Client: A phenylalanine on a beta strand sits at the heart of the site I want to cover. The target is a peptidase propeptide and YPEB domain protein from Thermaceae, and the binder is a 68-residue minibinder.

Target sequence: MWVFLPFLLAWSLAQGPPQLTPEQTYTLAAPYLGQATLQQVYKFSYGLKPKERLLVYELRVPGVELWVEAGTRRVVLFRPKGIPKHLAEPHLPFPQVLTLVRNRYGEPWHLELKPKPKERLLVWEAKGSFGEVWLEANTGKEVLRR

Starting binder: MTELEEMKLLMRRIKNGEGNEEIWQRLAELAKEYARKNDLKPGVMVPEVGMYLDPDGQPVFIFDDDDI

Consultant: That is the target's Phe78. Side chains from two binder helices gather around it, while a binder strand pairs with the target strand that carries it. The structures and binding effects I describe are a prediction model's presumably reasonable guesses, and none is a measurement.

Client: What does p.Pro59Asp do to the binder?

Consultant: Pro59, in the binder's second strand, only grazes target Arg79 and Pro80. The mutant is expected to be a much weaker binder, so the starting design remains our baseline. No reliable bound arrangement emerges. Perhaps proline's rigidity shapes this strand in a way that a charge near Arg79 cannot make up for.

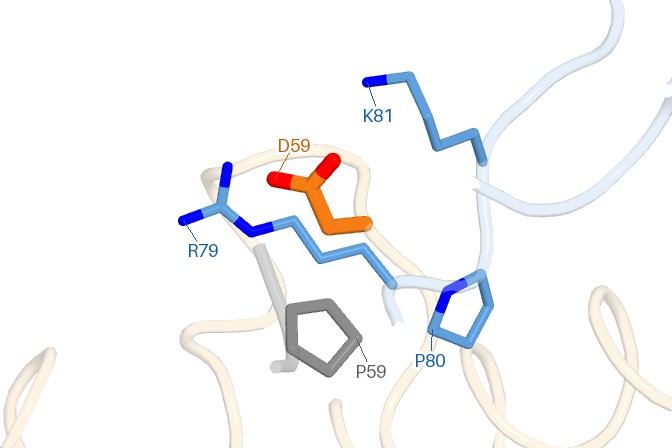
Binder p.Pro59Asp overlaid on the baseline pose, with the old side chain gray, the new one orange, and target Arg79, Pro80 and Lys81 blue. Dashes in these pictures mark polar contacts in a single prediction; the description keeps to bonds found in a majority of the models.

Client: How about p.Met11Tyr?

Consultant: Met11 reaches from the first helix to target Phe78. Tyrosine is expected to make a weaker binder and is not kept. Its placement on the target is uncertain, but a stiff ring may fit beside Phe78 less easily than flexible methionine.

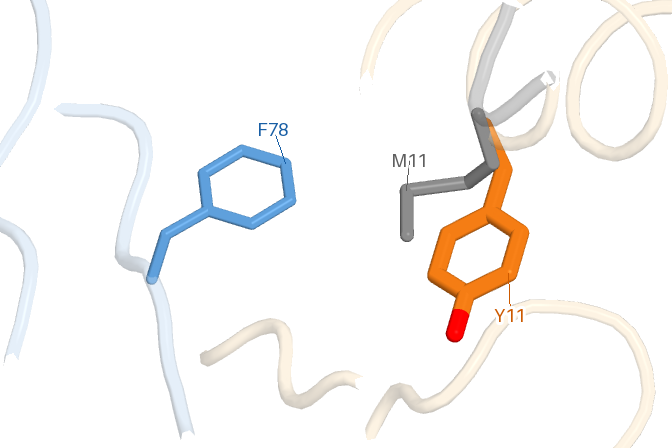
Binder p.Met11Tyr overlaid on the baseline pose beside target Phe78.

Client: And p.Phe63Ile?

Consultant: Phe63, just past the second strand, touches target Tyr32 and Val75 through Phe78, with a backbone hydrogen bond to Val76. This mutant is expected to be a stronger binder and becomes the baseline. Isoleucine keeps the same partners and the bond, so the contacts alone don't explain the gain.

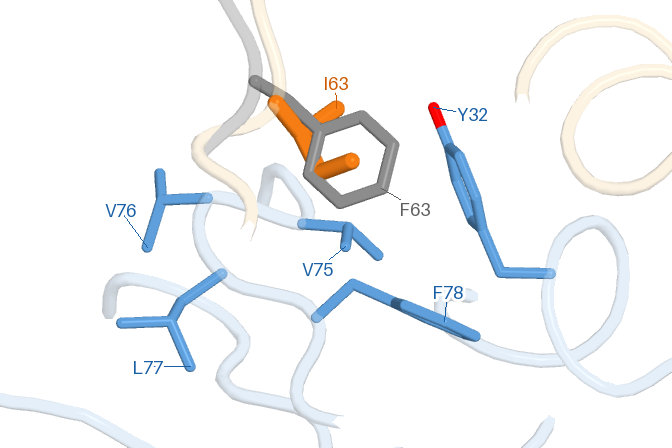
Binder p.Phe63Ile with target Tyr32 and Val75 through Phe78.

Client: What happens with p.Trp24Arg?

Consultant: Trp24, on the second helix, lies against target Leu33, Val61, Pro62, Gly63, Val64 and Phe78. A much weaker binder is expected, and tryptophan stays. The mutant has no dependable docked position, probably because this greasy patch offers nothing to offset a buried charge.

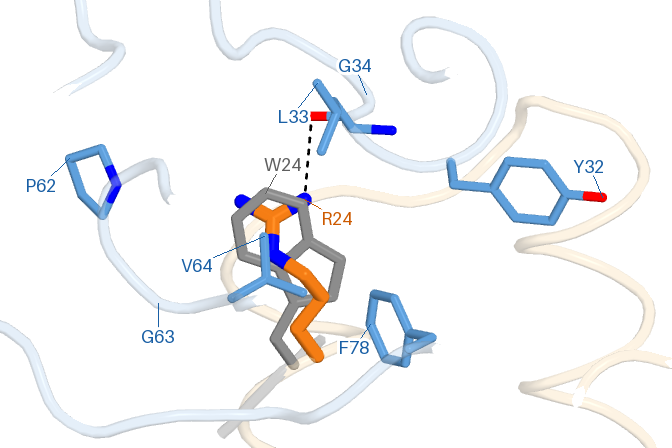
Binder p.Trp24Arg among target residues including Leu33, Val64 and Phe78.

Client: What about p.Pro55Asp?

Consultant: Pro55 is in a binder loop and has no consistent contact with the target. The mutant is expected to be a stronger binder, so Asp55 joins Ile63 in the baseline. The aspartate forms a salt bridge with target Lys51, and that added charge pairing is the likely benefit.

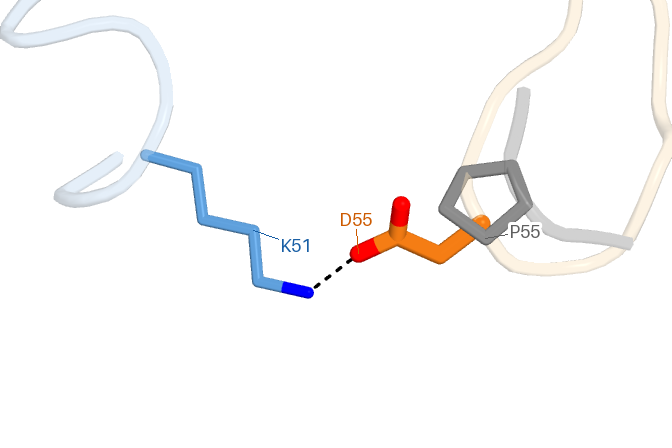
Binder p.Pro55Asp beside target Lys51.

Client: How does p.Leu27Trp fare?

Consultant: Leu27, on the second helix, lightly brushes target Phe78 and Pro80. With tryptophan, the design is expected to be a much weaker binder, so the baseline holds. The new ring rests on Pro80, but binder Phe61 loses its contact with that proline, and binder Ile63 loses target Leu77. The bulk seems to disturb the neighboring strand's fit.

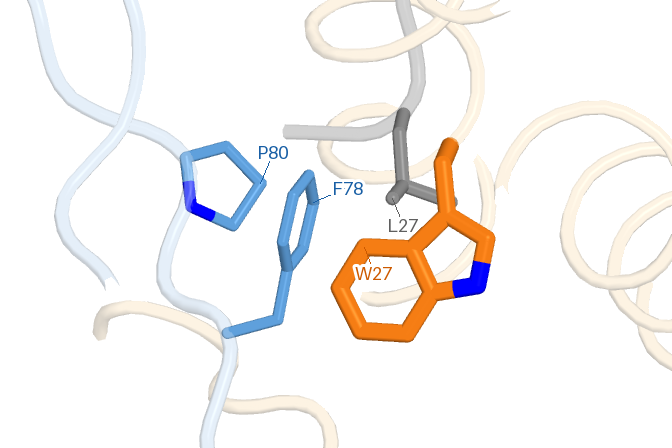
Binder p.Leu27Trp with target Phe78 and Pro80.

Client: And p.Ile14Ser?

Consultant: Ile14, on the first helix, leans on target Phe78. Predicted binding is about the same, and the baseline keeps isoleucine. Serine still reaches Phe78, binder Met11 gains contact with that ring, and binder Gly17 makes a backbone hydrogen bond with target Pro31. Binder Ala28 loses target Pro80, however, so the shifts may cancel.

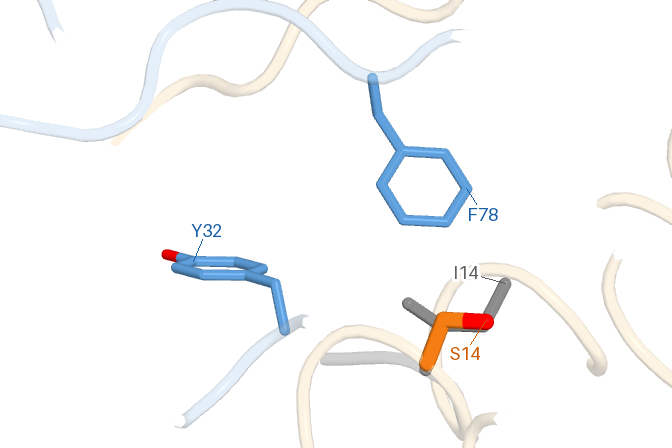
Binder p.Ile14Ser with target Tyr32 and Phe78.

Client: What comes of p.Asp54Leu?

Consultant: In the baseline, Asp54 on the first strand forms a salt bridge with target Arg79. The mutant is expected to be a weaker binder and is set aside. Leucine hardly reaches the arginine, while target Phe78 gains binder Met11 and loses Trp24. The missing charge pair is the simplest explanation.

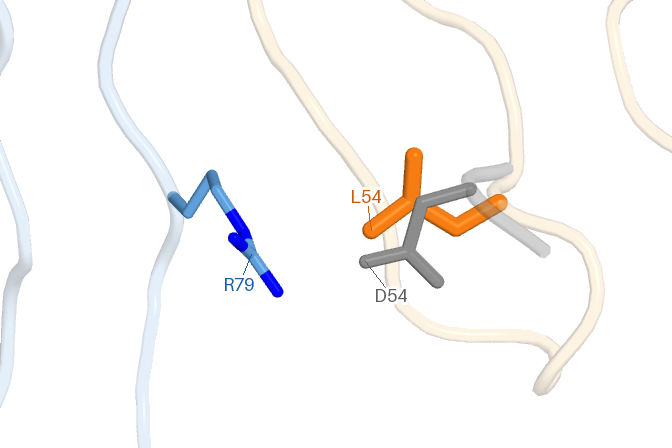
Binder p.Asp54Leu beside target Arg79.

Client: What about p.Trp24Phe?

Consultant: Trp24 now covers target Leu33, Val61, Gly63, Val64 and Phe78. An about equally strong binder is expected, and tryptophan stays. Phenylalanine keeps all those partners except Val61, and binder Gly19 gains a backbone hydrogen bond with target Gln35. In this setting, a smaller aromatic ring appears sufficient.

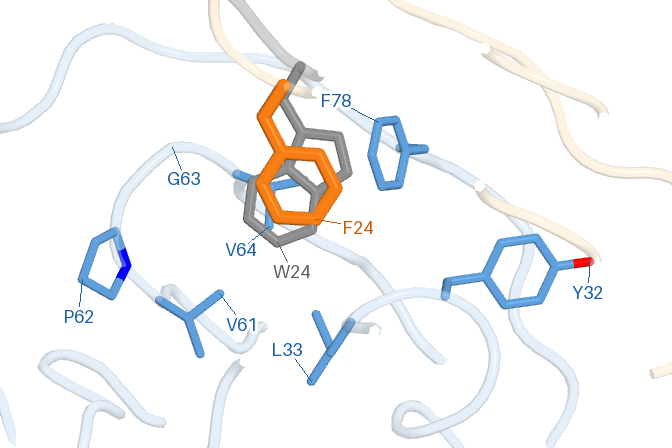
Binder p.Trp24Phe among target residues including Leu33, Val61, Val64 and Phe78.

Client: And p.Leu27Ile?

Consultant: Leu27 still only skims target Phe78 and Pro80. This mutant is expected to be a much stronger binder, and Ile27 enters the baseline. Isoleucine itself scarcely meets Pro80. Elsewhere, binder Met11 gains target Phe78 and binder Ile62 gains target Leu77, while Trp24 loses Phe78 and Ile63 stops packing against target Val76. The branched side chain may help its neighbors settle, though these exchanges don't clearly explain so large a gain.

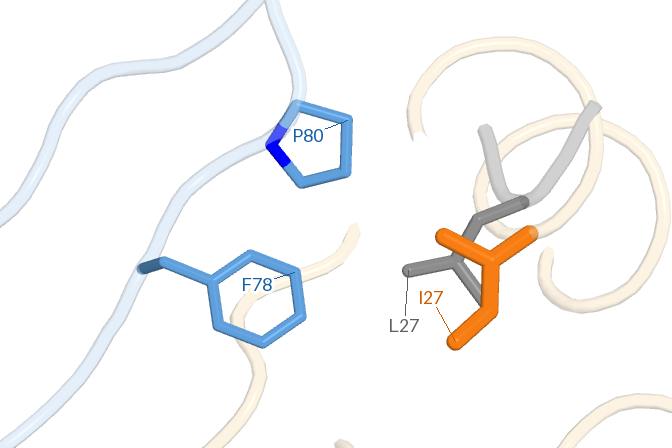
Binder p.Leu27Ile with target Phe78 and Pro80.

Client: What does p.Asp65Glu do?

Consultant: Asp65, in the binder's tail, donates or accepts a hydrogen bond with target Tyr32 in this baseline. Expected binding strength is essentially unchanged, so aspartate remains. The longer glutamate lies against target Arg74 instead, apparently an even trade.

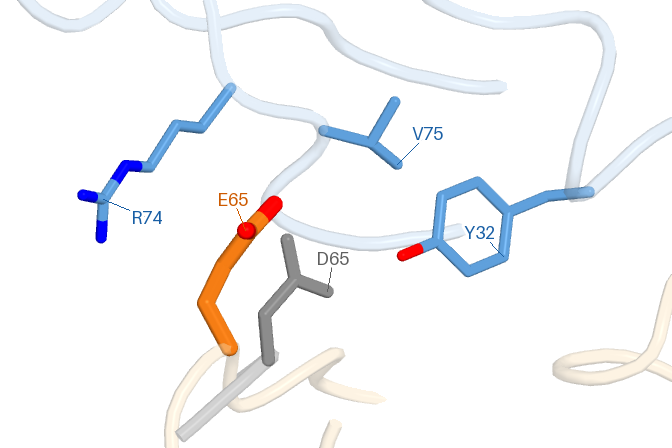
Binder p.Asp65Glu with target Tyr32, Arg74 and Val75.

Client: And p.Asp65Leu at the same position?

Consultant: This replaces the same partner of target Tyr32 and removes its charge. The mutant is expected to be a comparable binder and is not adopted. Leucine also rests against target Arg74, which suggests that a negative charge is dispensable here.

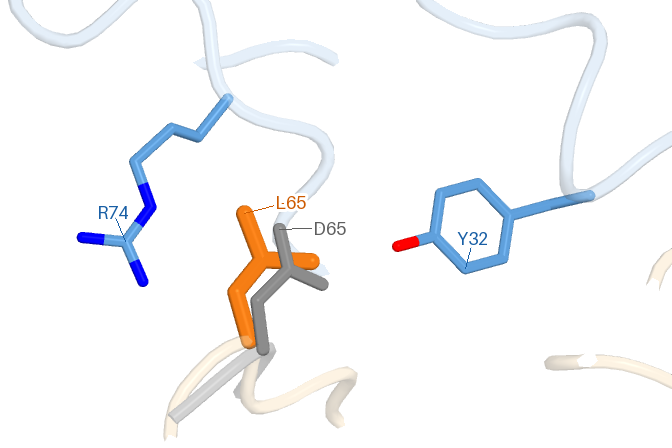
Binder p.Asp65Leu with target Tyr32 and Arg74.

Client: How about p.Phe61Thr?

Consultant: Phe61, in the second strand, makes a backbone hydrogen bond with target Phe78 and nestles against both Phe78 and Pro80. Threonine is expected to give a much weaker binder, so phenylalanine stays. No trustworthy complex is predicted. Although threonine suits strands, it is probably too small and polar to replace the ring.

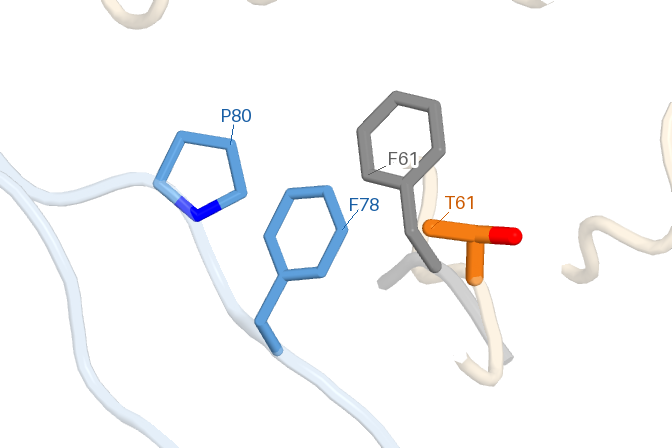
Binder p.Phe61Thr overlaid on the baseline pose with target Phe78 and Pro80.

Client: What happens with p.Trp24Ile?

Consultant: In the current baseline, Trp24 touches target Leu33, Val61, Gly63 and Val64. The mutant is expected to be a much weaker binder and is dropped. Isoleucine reaches only Val64 and Phe78. Despite some new contacts elsewhere, binder Glu21 loses target Pro62 and Ile83, and binder Ile62 loses target Leu77. Being hydrophobic seems insufficient without the breadth to span this patch.

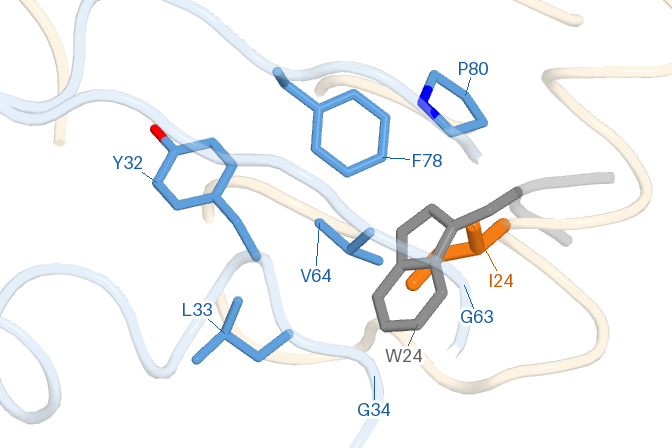
Binder p.Trp24Ile among target residues including Leu33, Gly63, Val64 and Phe78.

Client: What does p.Trp24Phe do now that Ile27 is present?

Consultant: It replaces the same tryptophan, on target Leu33, Val61, Gly63 and Val64. This time a much weaker binder is expected, so Trp24 stays. Phenylalanine again misses Val61 and touches Phe78. Binder Gly17 and Gly19 gain backbone hydrogen bonds with target Pro31 and Gln35, but Ile62 loses target Leu77 and Asp65 loses its bond to target Tyr32. Since this substitution is neutral alongside Leu27, the advantage of Ile27 may depend on the larger ring.

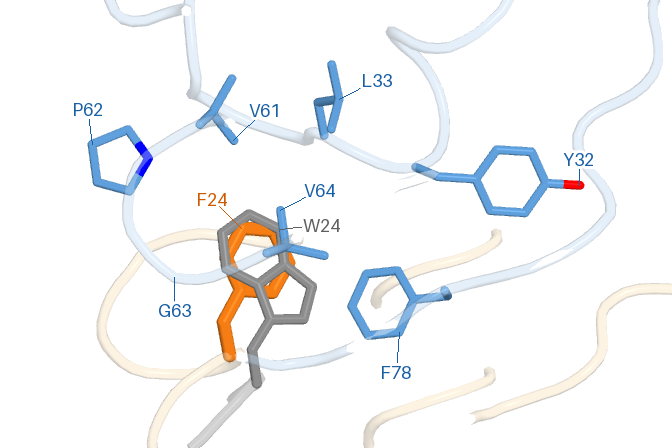
Binder p.Trp24Phe with target residues including Tyr32, Leu33, Val61 and Phe78.

Client: And p.Gly19Tyr?

Consultant: Gly19, in the loop between the helices, sits just within reach of target Leu33, Gly34 and Gln35. The mutant is expected to be a much weaker binder, and glycine is retained. Tyrosine meets target Tyr32 and Leu33, but binder Glu21, Ile62 and Asp65 lose target Pro62, Leu77 and Tyr32, respectively. The loop may need glycine's small size or backbone freedom.

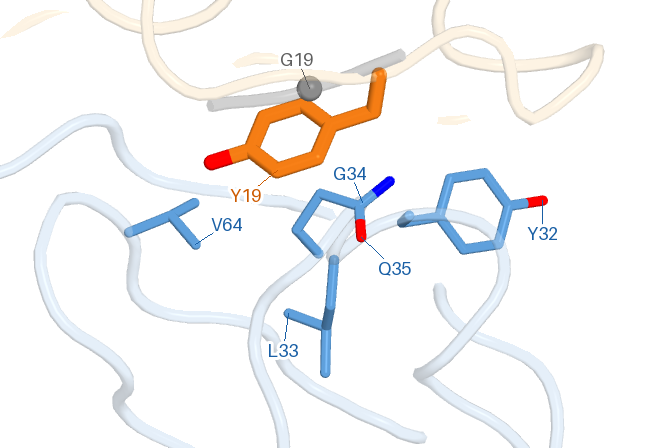
Binder p.Gly19Tyr with target Tyr32 through Gln35 and Val64.

Client: How does p.Phe61Leu compare?

Consultant: Phe61 has its backbone bond to target Phe78 and its ring against Phe78 and Pro80. With leucine, a weaker binder is expected, so the baseline stands. The bond and both contacts survive. Binder Ile14 gains target Tyr32 and Pro59 gains Pro80, while Asp65 loses its bond to Tyr32. Leucine presumably fills this space better than threonine but less fully than a flat ring.

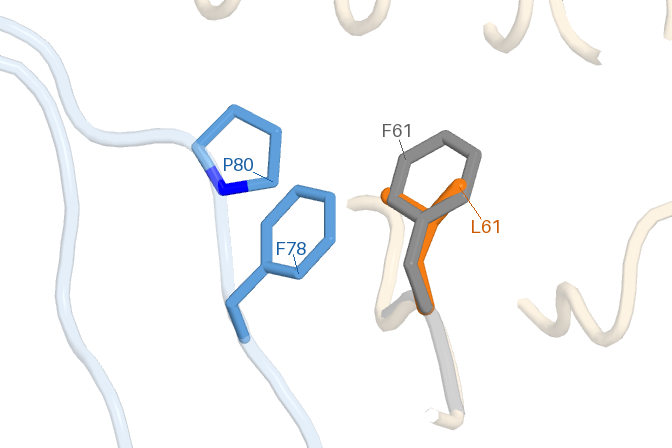
Binder p.Phe61Leu with target Phe78 and Pro80.

Client: What about p.Ala28Tyr?

Consultant: Ala28, on the second helix, sits against target Pro80. The mutant is expected to be a weaker binder, and alanine stays. Tyrosine touches target Pro80 and Lys81, and further contacts appear elsewhere, but binder Glu21 loses target Ile83 and Asp65 loses its bond to target Tyr32. The large ring may nudge the helix out of its preferred position.

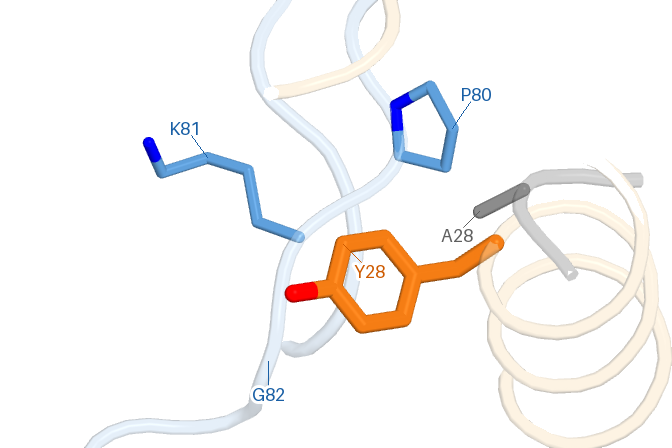
Binder p.Ala28Tyr with target Pro80, Lys81 and Gly82.

Client: Which design ranks highest overall?

Consultant: The one carrying p.Leu27Ile, p.Pro55Asp and p.Phe63Ile. It is expected to be a much stronger binder than the start, and its interface is predicted with confidence.

Final binder: MTELEEMKLLMRRIKNGEGNEEIWQRIAELAKEYARKNDLKPGVMVPEVGMYLDDDGQPVFIIDDDDI

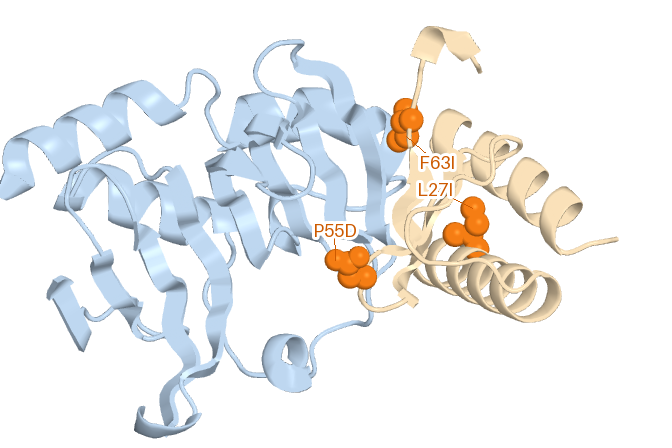
The whole final complex, with the target pale blue, the binder pale orange, and the substituted side chains Ile27, Asp55 and Ile63 as orange spheres.

Client: So what does this target want from a binder?

Consultant: The predictions favor strand pairing surrounded by closely fitted hydrophobic side chains. Binder positions 61 and 63 make backbone bonds to target Phe78 and Val76, with phenylalanine preferred at 61 and isoleucine at 63. Flexible Met11 suits the space beside Phe78. Broad Trp24 covers the target patch of Leu33, Val61 and Val64, and does best with isoleucine at 27. Aspartates at binder positions 54 and 55 pair with target Arg79 and Lys51, while positions 14 and 65 tolerate the substitutions considered.

The predictions disfavor big aromatic rings at binder positions 11, 19, 27 and 28, even where they add contacts. They also argue against aspartate in place of Pro59, losing the charge at 54, shrinking Phe61, and putting a charged or aliphatic residue at 24. Once Ile27 is present, even phenylalanine is expected to be a poor stand-in for Trp24.